User: A phenylalanine on a helix stands out in the binding site of this target, a bacterial DUF2255 domain-containing protein. The binder is a nanobody, and both chains are numbered sequentially.

Target: MTSNILNIAIDLPKLLIRQAIQPLRLALRKSTTLPDTQQELAELVNHSLKHQIRAGFTHRFIDILFVTVGNRVFCRRYTYGEPSWHSAFLIDPAGQVKLDKTIVTIKAQQPEDMDTIVPAVNQAYADKLKKLGARFMLAGAVEPRAQESTMELILDNQGEKR

Starting nanobody: QVQLQESGGGLVQPGGSLRLSCTASESIDSLIFVGWYRQISGKERELVARIFLFLPAEDYSDSVKGRFTITRDNTKNTVYLQMNSLKRGDTAVYYCNAGRRRDSDVYDIWGQGTQVTVSS

Computed backbone of the complex, before any changes:
Amino acid sequence: MTSNILNIAIDLPKLLIRQAIQPLRLALRKSTTLPDTQQELAELVNHSLKHQIRAGFTHRFIDILFVTVGNRVFCRRYTYGEPSWHSAFLIDPAGQVKLDKTIVTIKAQQPEDMDTIVPAVNQAYADKLKKLGARFMLAGAVEPRAQESTMELILDNQGEKR
Amino acid sequence: QVQLQESGGGLVQPGGSLRLSCTASESIDSLIFVGWYRQISGKERELVARIFLFLPAEDYSDSVKGRFTITRDNTKNTVYLQMNSLKRGDTAVYYCNAGRRRDSDVYDIWGQGTQVTVSS
Repeated sequence: MTSNILNIAIDLPKLLIRQAIQPLRLALRKSTTLPDTQQELAELVNHSLKHQIRAGFTHRFIDILFVTVGNRVFCRRYTYGEPSWHSAFLIDPAGQVKLDKTIVTIKAQQPEDMDTIVPAVNQAYADKLKKLGARFMLAGAVEPRAQESTMELILDNQGEKR
Repeated sequence: QVQLQESGGGLVQPGGSLRLSCTASESIDSLIFVGWYRQISGKERELVARIFLFLPAEDYSDSVKGRFTITRDNTKNTVYLQMNSLKRGDTAVYYCNAGRRRDSDVYDIWGQGTQVTVSS
């Protein structure tokens, strides 16, 4: 038995523990920084508590609830007065979301696969509202006019470094 | 550890009013909801009212709609329950309750309770 072999064996578990902690620290930092991909946007949505949206870049942010289906991000109206964020996005898709403190530039569009994606979006609202203790909101989130308001949010990485 | 401190309970006549306060030991912006449950003697604890912090949404039990109003003051980390037109059936211990996010889950936080007694 040599001291070098024993030192290596003792130190290896500490190194493995530090290596395991490092990915967690990186994941936590990434959840608070700008997303580079649509998947990272969806992950940030799922990690964030407070969701806000605005059409364009100068209006006030309004409260909203985003849901995800895979890496796709969706929202719906829960108020139906005009002028609205929804009507504004139908004219010009450019805008922003605010996920806790992180502001992300996006484009909003109606899903091209509305008939097939709407049931999955309904289920995503059911799952999220259950987790938030807000099941009483589900009927409003999945009623026909809410379903018709479904918008998909696509990351717009204009001006970001590559 | 978030702690909730209730105040404002007491004795009041039917038709009277009380305001309950619930103060959190941390910012209420980190909570998913804050609200009130009550336990009427001999019954299970029941929801009274909740305010959600991710959307401007409030949940009231049917028995208190139109009589009770829940509001918040983020600068004081406090949620208020204004109880108007009180009835003898509102006599209960009132508990502040909050939901806190932990990873992808929500767990409940409870206060110690404050007695409200509606009696002539």

How do they meet?

Advisor: That residue, target Phe136, sits among helical Leu132, Ala134 and Met137, and the site also includes loop residues such as Leu49, Asp63, Leu65 and Tyr78. The nanobody's CDR2 supplies most contacts. All structures here, and all verdicts on whether a swap strengthens, weakens or maintains binding, come from computation rather than measurement.

User: What does Phe52Val do in CDR2?

Advisor: Phe52 rests against target Gly133, Ala134 and Phe136. The swap is predicted to be neutral and is not kept. Valine loses Gly133 but holds the other two, while binder Phe54 gains Ala134, perhaps compensating.

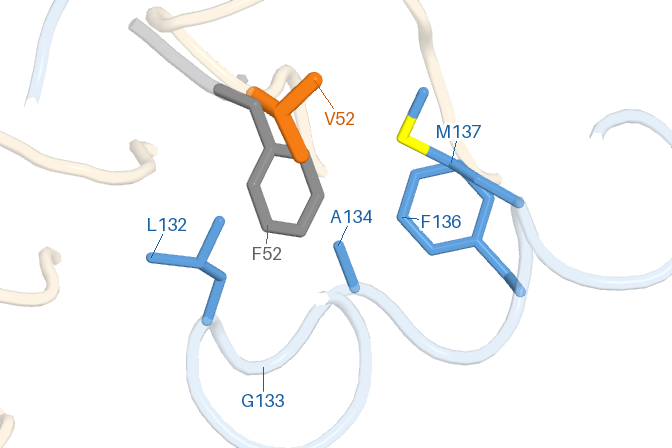
Phe52Val by target Gly133, Ala134 and Phe136, with the old side chain gray, the new one orange and target residues blue. Throughout, dashed lines are the polar contacts of just the one model drawn; the text counts only contacts that most of the models share.

User: And Leu55Ile, in the same loop?

Advisor: Leu55 lies against target Asp63, Ile64 and Tyr78. The mutant is predicted to bind worse. Isoleucine keeps Tyr78 and finds Met137 but leaves Asp63 and Ile64, so branching nearer the backbone probably fits this spot poorly.

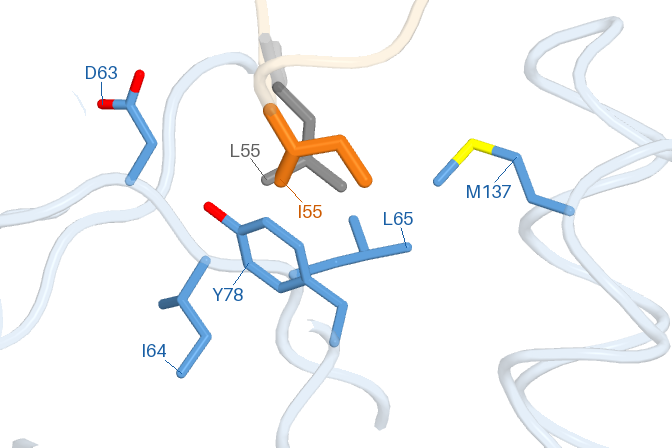
Leu55Ile with target Asp63, Ile64, Tyr78 and Met137.

User: What about Ala57Val, also in CDR2?

Advisor: Ala57 touches target Met137. This swap is predicted to be beneficial, giving the best design so far. Valine probably covers the methionine with more nonpolar surface, and the backbone of binder Leu53 gains a hydrogen bond to target Lys50.

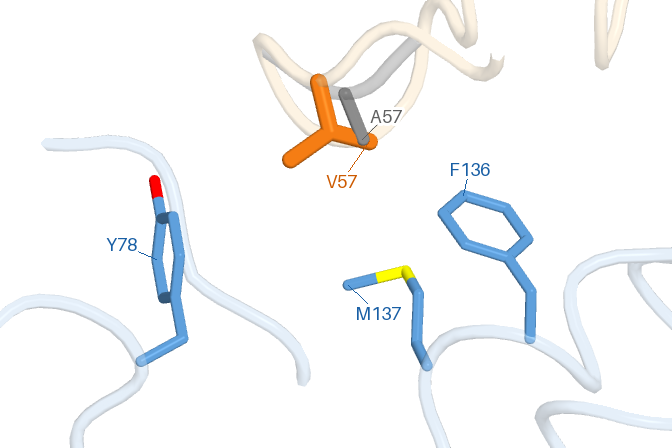
Ala57Val with target Tyr78, Phe136 and Met137.

User: With Val57 in place, how does Ser104Asp fare?

Advisor: Ser104, in CDR3, has no lasting contact with the target. The mutant is predicted to bind better, and the swap is carried forward. Asp104 makes a backbone hydrogen bond with target Lys131, and its negative charge may also suit the nearby lysine.

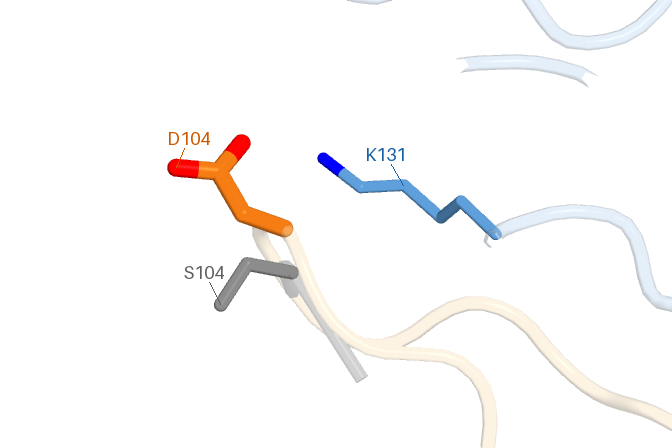
Ser104Asp beside target Lys131.

User: What happens with Pro56Glu in CDR2?

Advisor: Pro56 sits against target Asp63. The change is predicted to be deleterious. Glutamate only grazes target Lys50 and Asp63. Proline's ring may hold the loop in shape, and an acid beside Asp63 could add repulsion.

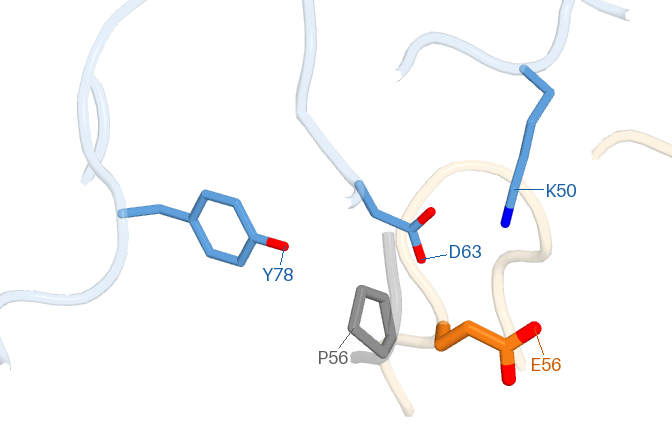
Pro56Glu with target Lys50, Asp63 and Tyr78.

User: And Ser30Pro in CDR1?

Advisor: Ser30 just brushes target Leu49. This mutant is predicted to bind worse than the best design so far. Proline makes the same faint contact, so the interface offers no explanation, though proline may restrict the loop's backbone.

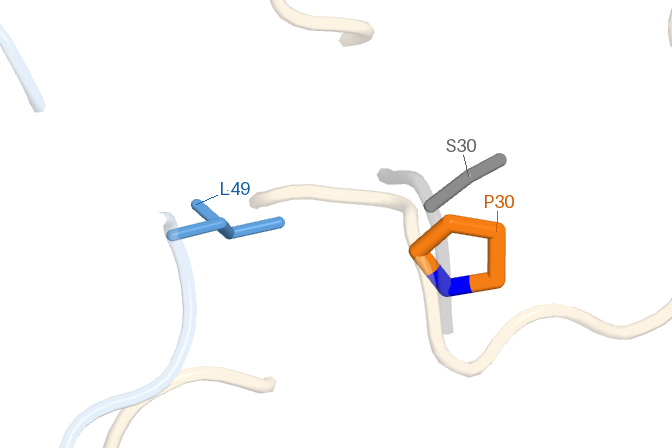
Ser30Pro near target Leu49.

User: What about Phe54Leu+Leu55Met in CDR2?

Advisor: In the best design so far, Phe54 contacts target Leu65, Leu132, Ala134 and Met137, and Leu55 contacts Asp63, Ile64, Tyr78 and Met137. The pair is predicted to be deleterious. Leu54 lies on target Leu49 and Leu132, and Met55 on Ile64, Leu65 and Tyr78. Hydrogen bonds from binder Arg50 to target Gly133 and binder Leu53 to target Lys50 disappear. The loop seems to reseat, though this mutant cannot separate the swaps.

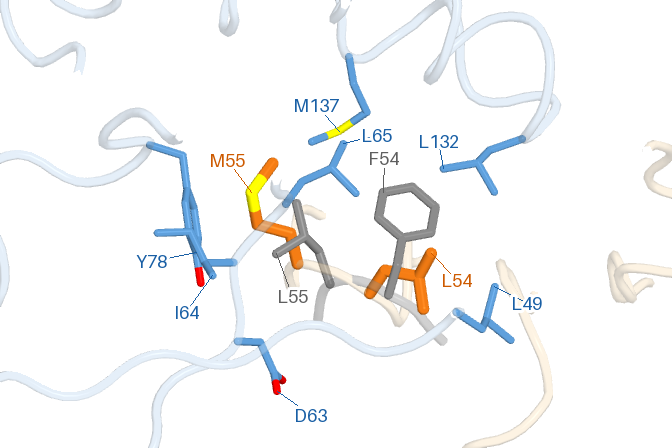
Phe54Leu+Leu55Met with target Leu49, Asp63, Leu65, Tyr78 and Leu132.

User: How about Phe52Val+Arg101Ser?

Advisor: Phe52 covers target Gly133, Ala134 and Phe136, while Arg101, in CDR3, leans on His47 and hydrogen-bonds to the backbone of Asn46, His47 and Ser48. The mutant is predicted to bind much worse. Val52 touches Phe136 and Met137, Ser101 has no steady partner, and binder Arg50 and Leu53 lose their hydrogen bonds. Valine alone looks neutral only in the starting design, so neither swap can be singled out.

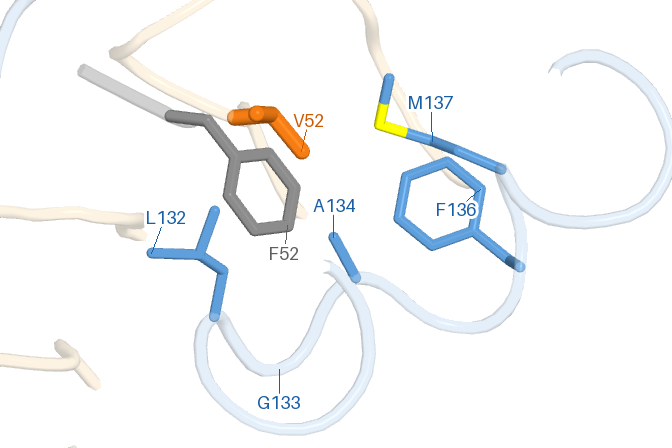
The Phe52Val swap of this pair, with target Gly133, Ala134, Phe136 and Met137.

User: And Phe52Ile by itself?

Advisor: It replaces the same ring over target Gly133, Ala134 and Phe136, and is predicted to be strongly deleterious. Isoleucine keeps Ala134 and Phe136, just as valine does alone, so losing Gly133 cannot be the whole story. Here binder Leu53 also loses its bond to target Lys50 and binder Leu55 leaves Asp63, suggesting a wider disturbance of CDR2.

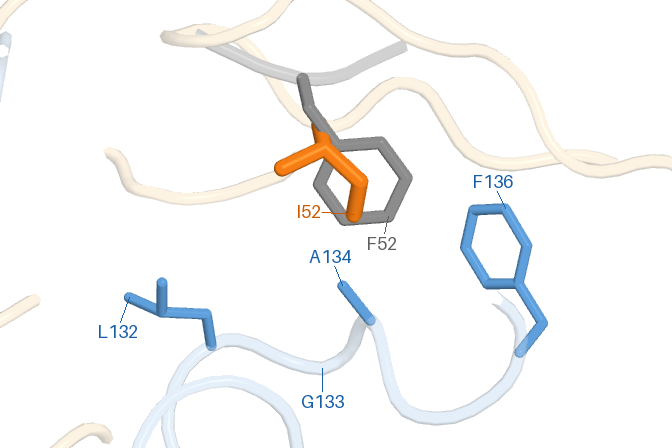
Phe52Ile with target Gly133, Ala134 and Phe136.

User: What does Phe54Leu do without a partner swap?

Advisor: Phe54 spans target Leu65, Leu132, Ala134 and Met137. The single mutant is predicted to bind worse. Leucine keeps only Leu132 and picks up Leu49, and the hydrogen bonds of binder Arg50 and Leu53 vanish as they do with Phe54Leu+Leu55Met. This swap is therefore enough to produce those losses.

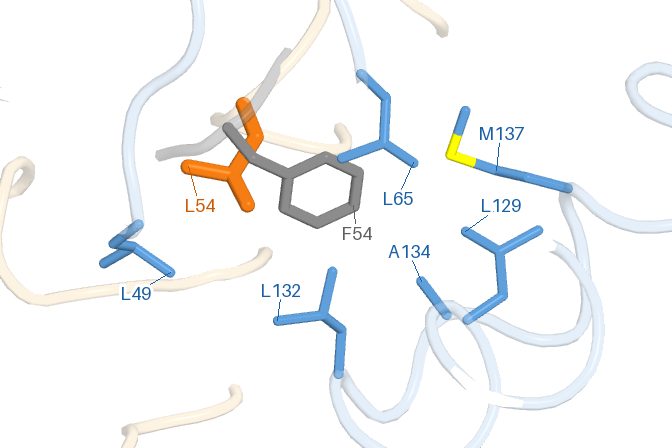
Phe54Leu with target Leu49, Leu65, Leu132, Ala134 and Met137.

User: And Phe54Ile?

Advisor: The same ring, bridging target Leu65 and the helical residues, is removed, and the swap is predicted to be deleterious. Isoleucine also settles on Leu49 and Leu132, although the hydrogen bonds survive. The shared problem is probably that neither smaller side chain spans this nonpolar patch as phenylalanine does.

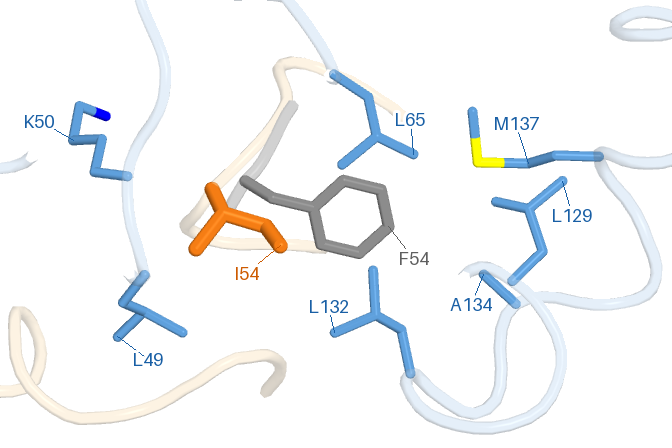
Phe54Ile with target Leu49, Leu65, Leu132, Ala134 and Met137.

User: What about Arg101Met?

Advisor: Arg101 bonds to the target backbone from Asn46 to Ser48 and rests on His47. The mutant is predicted to bind better and becomes the best design so far. Methionine gives up those contacts and only skims target Lys131 and Leu132, while binder Val57 gains Phe136. Arginine's bonds evidently are dispensable in the model. Removing a positive charge near Lys131 while keeping a long side chain may help, but the contacts leave this uncertain.

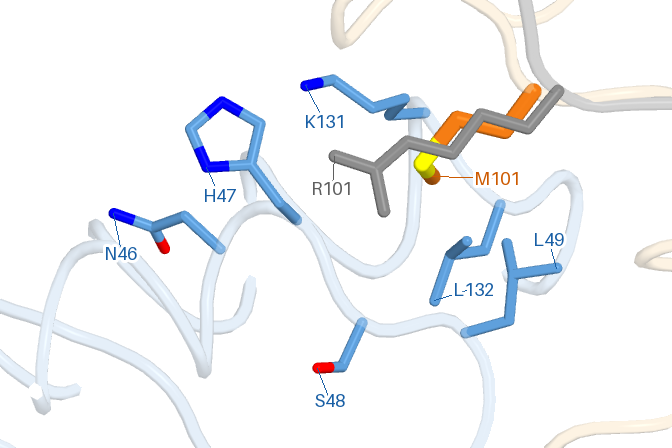
Arg101Met with target Asn46, His47, Ser48, Lys131 and Leu132.

User: How does Pro56Asn fare on that design?

Advisor: Pro56 still rests on target Asp63. The swap is predicted to be deleterious. Asparagine hardly reaches Asp63, and binder Phe33 loses target Leu132, even though binder Asp104 gains a salt bridge to Lys131. As asparagine is uncharged, losing proline's shape explains both swaps here better than repulsion does.

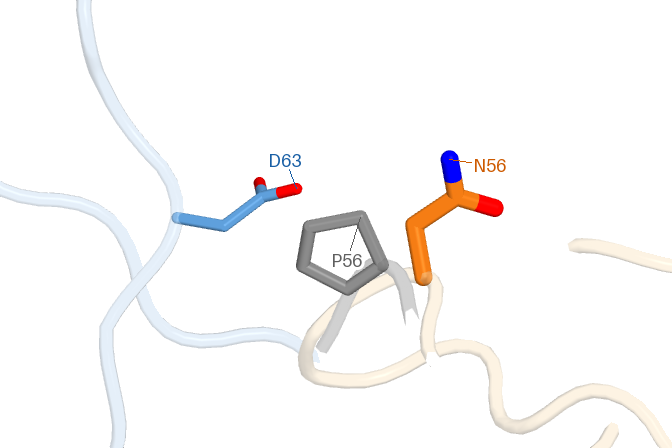
Pro56Asn by target Asp63, with the old binder superimposed on the new pose.

User: And Ile32Met in CDR1?

Advisor: Ile32 nestles against target Leu49 and Leu132. This mutant is predicted to bind worse. Methionine touches both leucines too, while binder Phe54 gains target Leu129 and Met137 and binder Val57 loses Phe136. The contacts give no clear cause, though a more flexible side chain may cost more to hold still.

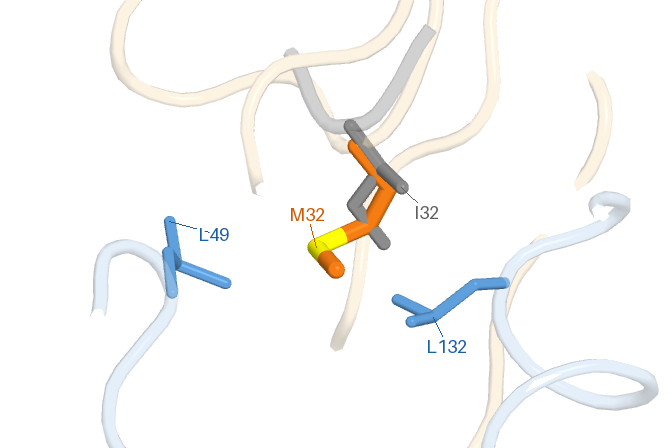
Ile32Met with target Leu49 and Leu132.

User: What about Leu53Met+Arg100Ile?

Advisor: Leu53, in CDR2, bonds through its backbone to target Lys50, and Arg100, in CDR3, has no steady target contact. The pair is predicted to be beneficial, so both swaps join the best design so far. Met53 keeps the bond and Ile100 stays out of contact. Less positive charge or altered loop packing might help, but neither swap can take the credit alone.

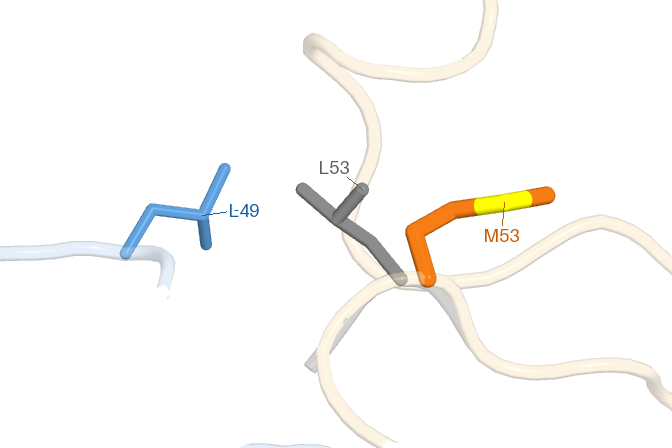
The Leu53Met swap of this pair, near target Leu49.

User: And Ser30Gln+Pro56Ala?

Advisor: Ser30 grazes target Leu49, and Pro56 lies against Asp63. The mutant is predicted to bind far worse. Gln30 remains marginal, and Ala56 scarcely touches Asp63. That fits the other proline replacements, but glutamine may share the blame.

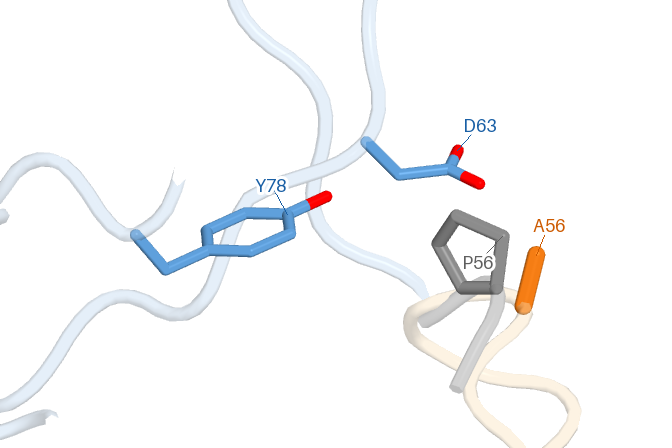
The Pro56Ala swap of this pair, with target Asp63 and Tyr78.

User: What does Leu55Trp do?

Advisor: Leu55 fits among target Asp63, Ile64, Tyr78 and Met137. The swap is predicted to be strongly deleterious. Tryptophan moves onto Leu65 and Leu132, binder Phe54 shifts from those residues to target Leu49 and Lys50, and binder Pro56 loses Asp63. The large ring probably cannot fit leucine's space and displaces its neighbor.

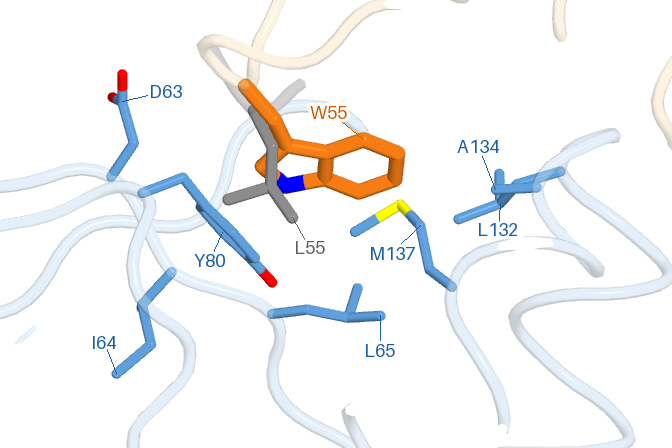
Leu55Trp with target Asp63, Ile64, Leu65, Leu132 and Met137.

User: Which design comes out best overall, and what does this target want?

Advisor: The best carries Leu53Met+Ala57Val+Arg100Ile+Arg101Met+Ser104Asp. It is predicted to bind far better than the starting nanobody, with a confidently modelled interface.

Final nanobody: QVQLQESGGGLVQPGGSLRLSCTASESIDSLIFVGWYRQISGKERELVARIFMFLPVEDYSDSVKGRFTITRDNTKNTVYLQMNSLKRGDTAVYYCNAGIMRDDDVYDIWGQGTQVTVSS

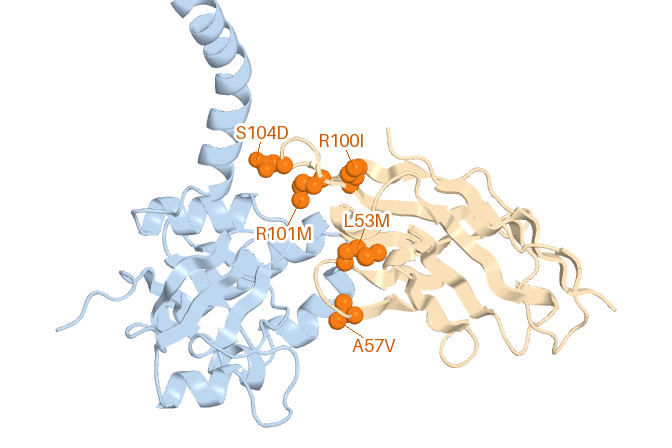
The final complex, with the target pale blue, the binder pale orange and side chains that differ from the start as orange spheres.

The predictions favor a closely fitted, nonpolar CDR2. That means Phe52 over target Gly133, Ala134 and Phe136, Phe54 across Leu65 and Leu132, Leu55 against Ile64 and Tyr78, Pro56 at Asp63, and Val57 on Tyr78, Phe136 and Met137. Hydrogen bonds link binder Arg50 to the target's Gly133 backbone and the binder's Met53 backbone to target Lys50. Outside CDR2, they favor Ile32 against target Leu132, and nonpolar Met101 and acidic Asp104 beside target Lys131.

They disfavor smaller aliphatic residues at binder position 54, isoleucine or tryptophan at 55, replacing Pro56, proline at 30 and methionine at 32. At 52, isoleucine is best avoided, and valine appears tolerated only in the starting design. Even swaps that stay nonpolar are often predicted to weaken binding, so this site seems to ask for the right shape as much as the right chemistry.